Design review: a minibinder against a DUF35 protein

The target was a DUF35 domain-containing protein from a Chloroflexota bacterium.

Target sequence: MHTKSTFRLKGRITPSTFSHERLFSVEGADGYTIYVIVPLKDLEERDGDLTAEVVVVGRSGEFSLVTVPGEPVETGQTVWVPEQDLIPA

Starting binder sequence: SLPESVKIVLFLRYAIFGNGLTLEEAAKKLAEKFEIVSVEVIGDNIYIKYIENGKIKDLTFDAEFSKKYQ

The two are predicted to dock like this:
Amino acid sequence: MHTKSTFRLKGRITPSTFSHERLFSVEGADGYTIYVIVPLKDLEERDGDLTAEVVVVGRSGEFSLVTVPGEPVETGQTVWVPEQDLIPA
Amino acid sequence: SLPESVKIVLFLRYAIFGNGLTLEEAAKKLAEKFEIVSVEVIGDNIYIKYIENGKIKDLTFDAEFSKKYQ
Repeated sequence: MHTKSTFRLKGRITPSTFSHERLFSVEGADGYTIYVIVPLKDLEERDGDLTAEVVVVGRSGEFSLVTVPGEPVETGQTVWVPEQDLIPA
Repeated sequence: SLPESVKIVLFLRYAIFGNGLTLEEAAKKLAEKFEIVSVEVIGDNIYIKYIENGKIKDLTFDAEFSKKYQ
């Protein structure tokens, strides 16, 4: 089920500790890479882009504040990402 | 090249949820594998000070939170 605030965040994956998850990464608003351990069920390829399911909870300029679907490594559960990396769910 | 914080989290998840180590056992093994200034286990949390590129950095691993995604 999708909500109006549910989007897909484009990023990259590498292996994680377990086979049912991936290490998902994207460049955050501050230019640093954000890493999140994301369950496979929340990952999907859309038009050649690897995406993770997120919920948008705020916007400011060219950036959106999103709630990520897994375990963030160094950040909290909500992170600022470029609006251009979001696509509708 | 992954940041040390990511390597540490992946290591702890493997040690605790893969190999069944206690938090204290995993913390001791962490010091064998990484450049650790200090590590302290309090409740379900491991508080880590480590060195990356000559700088001391902090990381908290919340095992109860992390268990949801193992």

All structures and binding outcomes described here were predicted by computation, not measured.

Variant 1. S5→Q/L10→Y changed the binder's first helix, where S5 hydrogen-bonded to target E74, and L10 lay against target S16 and made a backbone hydrogen bond to T17. Predicted binding worsened sharply, and the starting design remained the incumbent. No reliable binding geometry emerged, so the loss could not be assigned to either mutation.

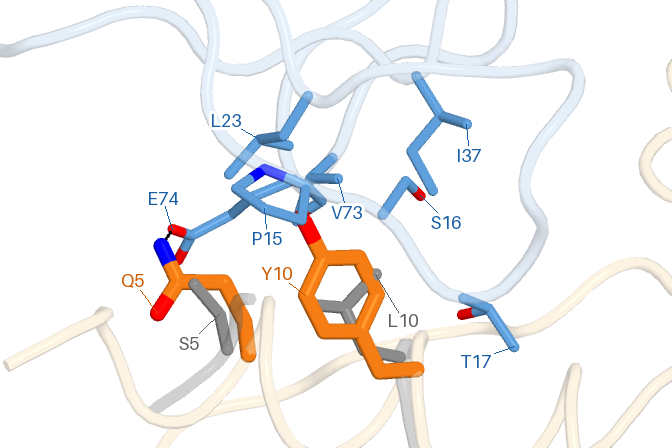
S5→Q/L10→Y near target S16, T17 and E74, with old side chains in gray, new ones in orange and target residues in blue. Throughout, dashed lines are the polar contacts of just the one model drawn; only those that persist from model to model count as bonds in the text.

Variant 2. V9→F enlarged a first-helix residue that only grazed target I37, E71 and V73. The predicted call was no real difference, and the mutation was dropped. The ring packed against all three, but binder V6 lost target V73, so the gain and loss may have cancelled.

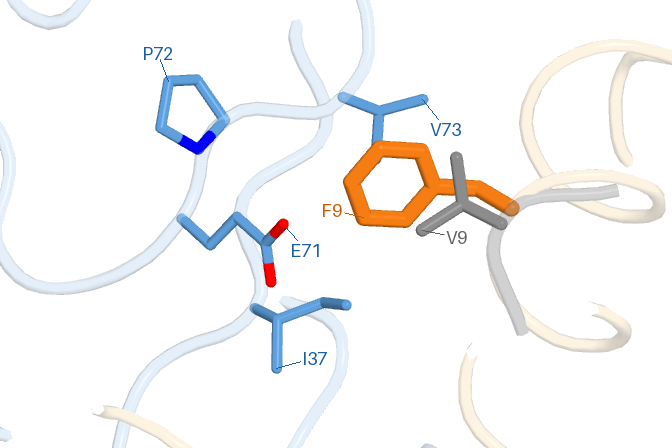
V9→F beside target I37, E71, P72 and V73.

Variant 3. V9→H/Y14→L altered the same lightly engaged valine and a first-helix tyrosine resting on target T17. The pair enhanced predicted binding and became the incumbent. H9 hydrogen-bonded to target E71 and packed against E71 and V73, while L14 kept the T17 contact. Binder L10 also gained target I37, and binder R13 gained target F18. A polar partner for the carboxylate plausibly helped, though neither mutation was tested alone.

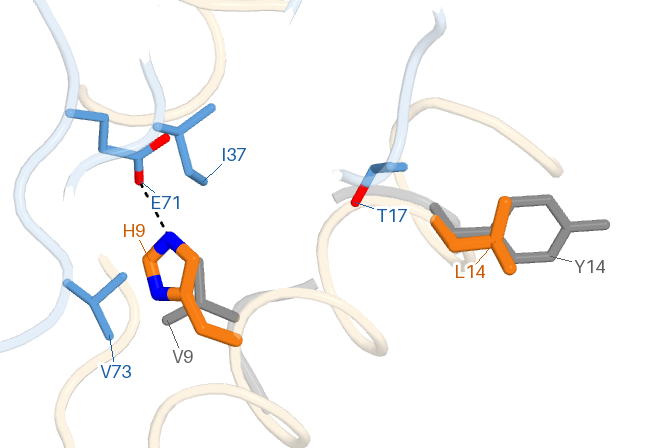
V9→H/Y14→L with target T17, I37, E71 and V73.

Variant 4. R13→F replaced a first-helix arginine that formed salt bridges with target E21 and E71 and touched T17, F18 and I37. Afterward, the binder showed a large loss in predicted affinity relative to the incumbent, which stayed. The variant could not be placed with confidence, probably because a phenyl ring cannot pair with the two acids.

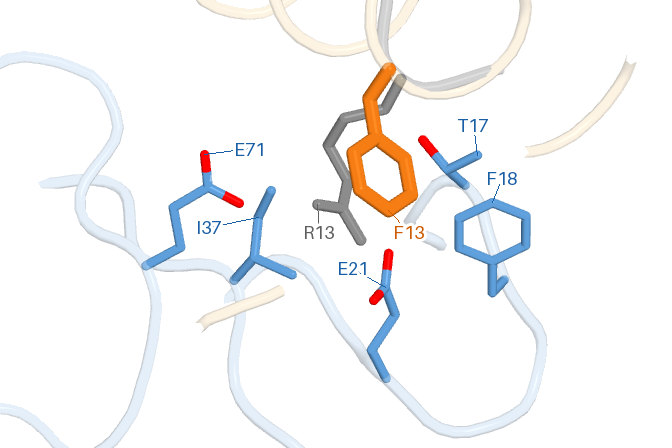
R13→F laid onto the earlier design's pose, near target F18, E21 and E71.

Variant 5. P3→F/G18→F/Y69→H spanned three parts of the binder. P3, in the opening loop, rested on target Y35; G18, in the first helix, brushed target F18; and Y69, in the third helix, lay against target G70 and E71. Modelled binding fell steeply, and none was kept. With no dependable complex to inspect, the cause remained open.

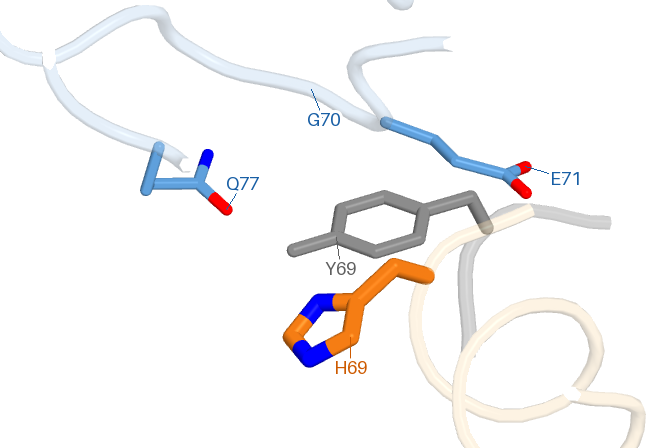
Y69→H laid onto the earlier design's pose, near target G70, E71 and Q77.

Variant 6. Y69→L changed only that third-helix tyrosine over target G70 and E71. The computed call was far better, making this the incumbent. Leucine held both contacts and added target I37 and P39, although binder R13 lost I37 and binder F65 lost target P72. A compact aliphatic side chain seemed to fit this nonpolar patch better than a long, hydroxyl-tipped ring.

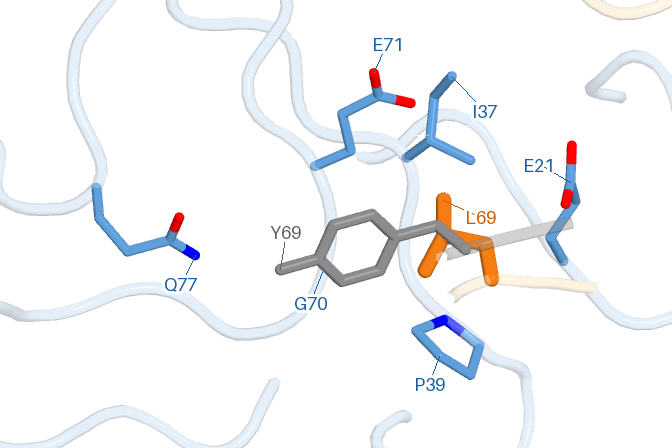
Y69→L among target I37, P39, G70 and E71.

Variant 7. R13→H exchanged the arginine bridging target E21 and E71 for an imidazole. It greatly reduced predicted binding and was discarded. No convincing pose formed. Histidine is shorter and mostly uncharged at neutral pH, so it probably could not replace the salt bridges.

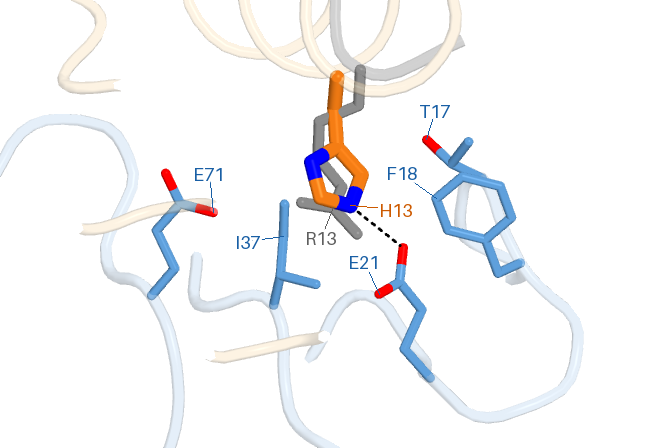
R13→H with target T17, F18, E21 and E71.

Variant 8. L2→V/R13→Y/D62→E changed that arginine, a loop leucine touching target L23 and Y35, and a third-strand aspartate that scarcely reached target E71. Expected affinity dropped far below that of the incumbent, which was retained. The placement was uncertain. Losing R13 could have been enough, judging by variants 4 and 7, but the other mutations were not separated from it.

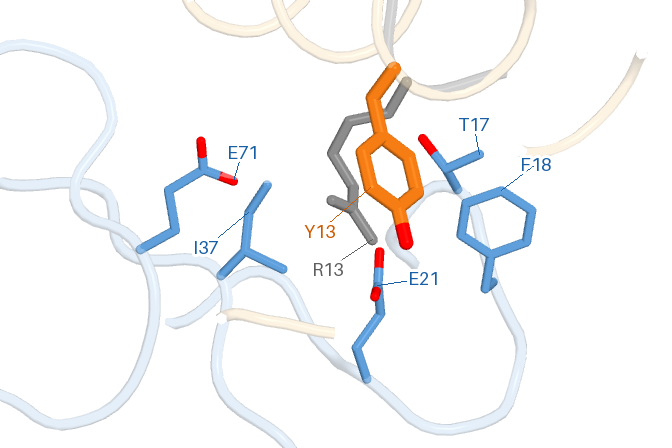
R13→Y laid onto the earlier design's pose, beside target F18, E21 and E71.

Variant 9. L10→Q put an amide where leucine had touched target I37 and made a backbone hydrogen bond to T17. Predicted binding held about level, and the incumbent stood. Glutamine traded those contacts for a hydrogen bond to target S16, while binder L59 picked up target V73. The exchange appeared roughly even.

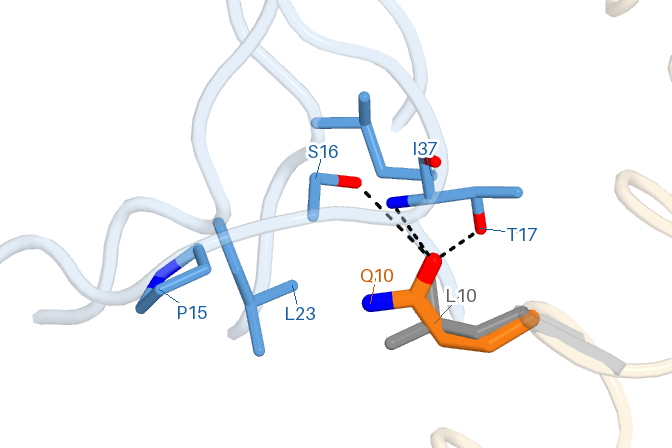
L10→Q near target S16, T17 and I37.

Variant 10. L2→N/P3→L/L14→Y replaced both loop residues on target Y35, of which L2 also met L23, and restored tyrosine opposite target T17. The predicted call was far worse, and the set was rejected. N2 hydrogen-bonded to target E74 and the T33 backbone and still touched Y35, but no longer L23. Binder L3 made no lasting contact, Y14 kept target T17, and V6 lost target V73. The new polar bonds may not have repaid the lost nonpolar packing.

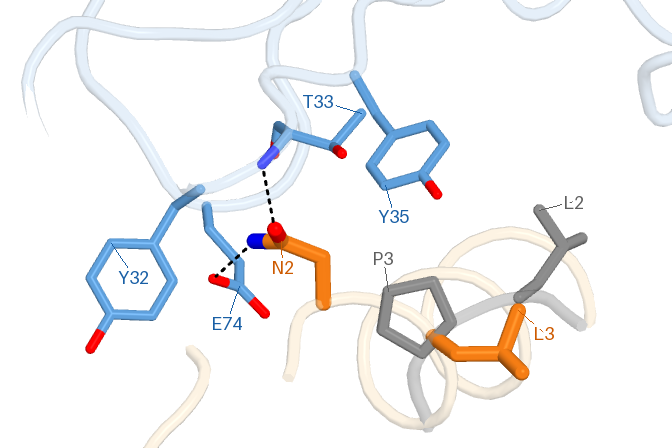
L2→N/P3→L near target T33, Y35 and E74, with the old binder laid onto the new pose.

Variant 11. Y50→F/L69→I altered a second-strand tyrosine at the fringe of target E74 and the leucine covering target I37, P39, G70 and E71. The pair reduced modelled binding and was not kept. F50 had no stable contact, and I69 lost I37 and P39. Binder R13 regained I37 and Q70 gained a backbone hydrogen bond to target H20. Poorer packing at 69 was a likely cause, though not an isolated one.

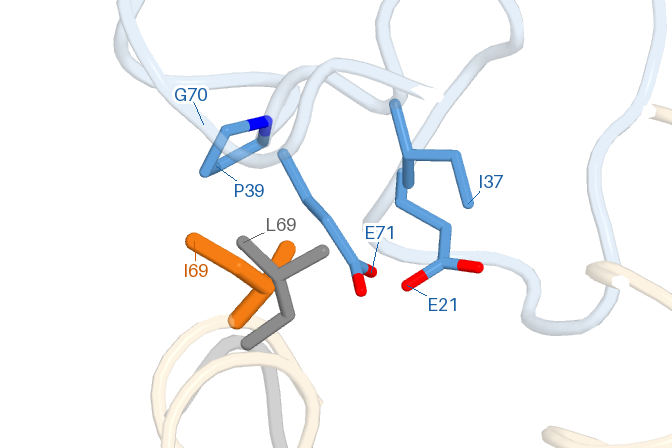
L69→I beside target I37, P39, G70 and E71.

Variant 12. R13→E/F17→L reversed the charge facing target E21 and E71 and shrank a first-helix residue resting on target F18. The binder then showed a large loss in computed affinity, leaving the incumbent in place. There was no trustworthy pose. Repulsion among the acids was a plausible reason, while the effect of F17→L remained unknown.

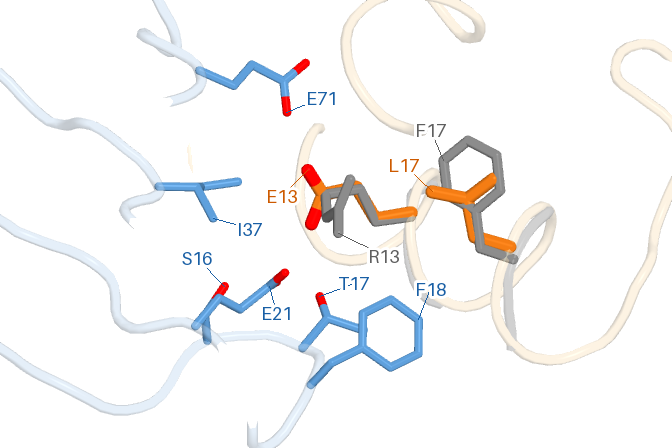
R13→E/F17→L laid onto the earlier design's pose, with target F18, E21 and E71.

Variant 13. L10→I swapped the leucine contacting target T17 and I37 for its isomer. Predicted binding worsened greatly, so leucine stayed. Isoleucine kept the backbone hydrogen bond to T17 and lost I37, but glutamine had lost I37 without penalty, so contacts alone did not explain the result. Branching at the beta carbon may have suited this helical site poorly.

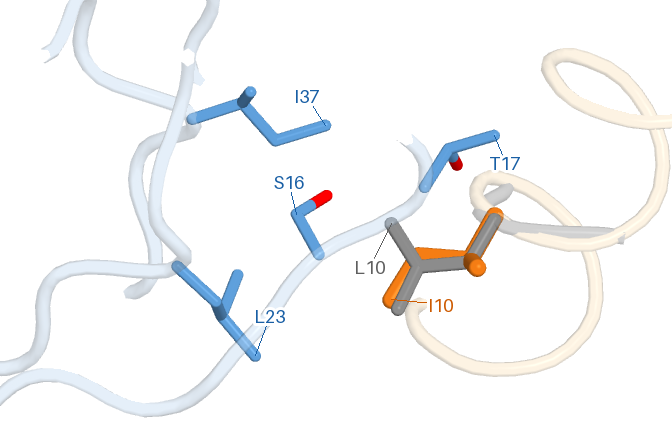
L10→I with target S16, T17, L23 and I37.

Variant 14. H9→V/F65→M removed the histidine bonded to target E71 and a third-helix ring lying against the same glutamate. The modelled call was little difference, and the incumbent carried on. V9 made only glancing contacts, while M65 still met E71. Either the histidine's bond mattered less than variant 3 had suggested, or methionine compensated.

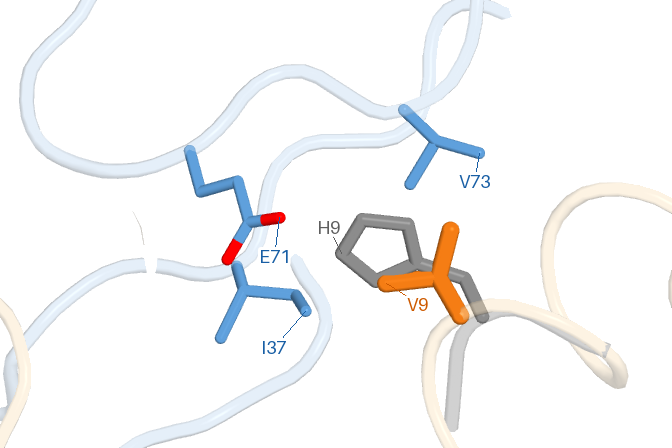
H9→V near target I37, E71 and V73.

Variant 15. L10→M/E64→I/F65→R changed the leucine at target T17 and I37 and two third-helix residues: E64, which had no persistent contact, and F65, which touched target E71. The set enhanced predicted binding and became the incumbent. M10 kept the T17 backbone bond and packed against target S16 instead of I37. I64 stayed unengaged, and R65 lay against E71 without a salt bridge. A flexible chain at 10 or a more positive binder facing an acidic site could have helped, but no mutation could be credited alone.

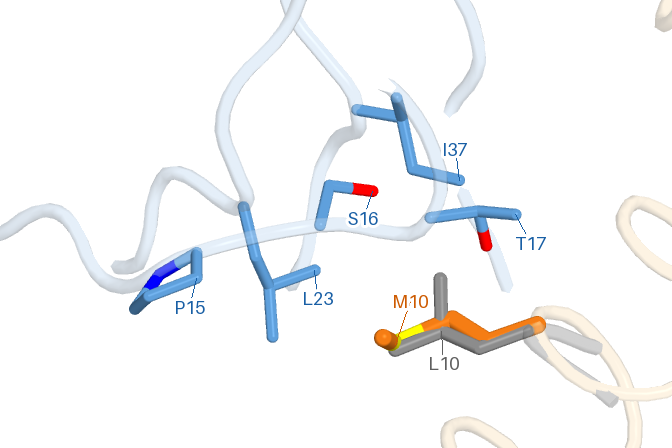
L10→M beside target P15, S16, T17 and I37.

Variant 16. P3→S/S5→V replaced the proline on target Y35 and the serine bonded to target E74. Predicted affinity ended far below the incumbent's, and both were dropped. S3 hardly reached Y35, and V5 touched target V73 and E74 without the hydrogen bond. Binder L2 lost target L23 and Y35, and V6 lost V73, suggesting that the pair loosened the binder's whole N-terminal segment.

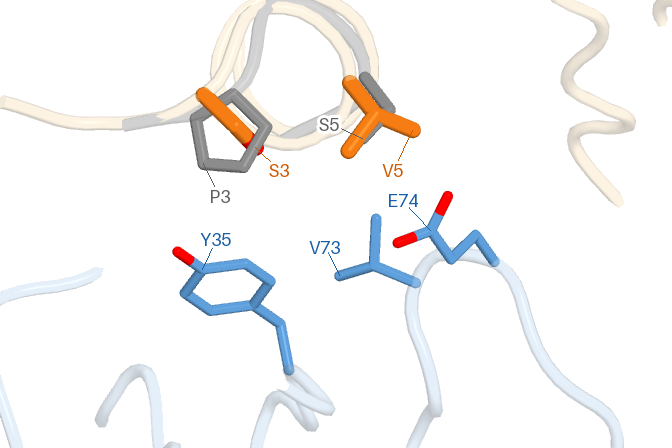
P3→S/S5→V with target Y35, V73 and E74.

Variant 17. L14→M/D62→I/L69→V changed the leucine on target T17, the aspartate skimming target E71, and the leucine on target I37, P39, G70 and E71, which by then also made a backbone hydrogen bond to target H20. Computed binding worsened, and the incumbent was kept. M14 and I62 matched their predecessors' contacts, while V69 kept the packing but lost the H20 bond. As in variant 11, a beta-branched residue at 69 may have fitted less well, though other mutations again accompanied it.

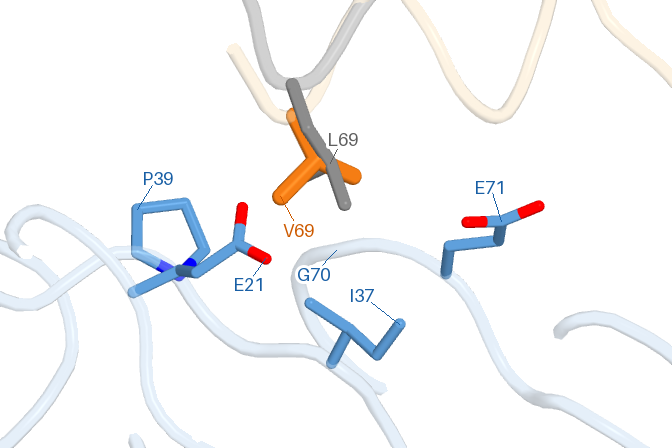
L69→V among target I37, P39, G70 and E71.

The best design was variant 15, predicted to bind far better than the start and modelled with a confident interface. It carried V9→H/L10→M/Y14→L/E64→I/F65→R/Y69→L.

Final binder sequence: SLPESVKIHMFLRLAIFGNGLTLEEAAKKLAEKFEIVSVEVIGDNIYIKYIENGKIKDLTFDAIRSKKLQ

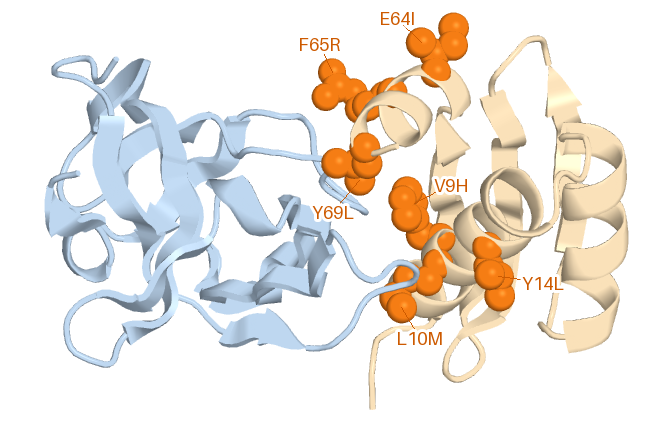
The final complex, with the target in pale blue, the binder in pale orange and side chains that differ from the start as orange spheres.

The predictions most clearly favored two binder residues: arginine at 13, long and positive enough to bridge target E21 and E71, and leucine at 69, seated on target I37, P39, G70 and E71. They also favored an intact N-terminal segment, with nonpolar L2, P3 and V6 covering target L23, Y35 and V73, and small, polar S5 bonded to target E74. Binder L14 and F17 supplied nonpolar packing on target T17 and F18.

There was more latitude at binder position 9, which accepted valine, phenylalanine or histidine, and at 10, which accepted leucine, glutamine or methionine. Position 65 took phenylalanine, methionine or arginine, though its changes always came with others. The predictions argued against every tested replacement of R13 and against isoleucine at 10. On the weaker evidence of combined mutations, they also disfavored tyrosine at 10, beta-branched residues at 69, and disturbing L2, P3 or S5.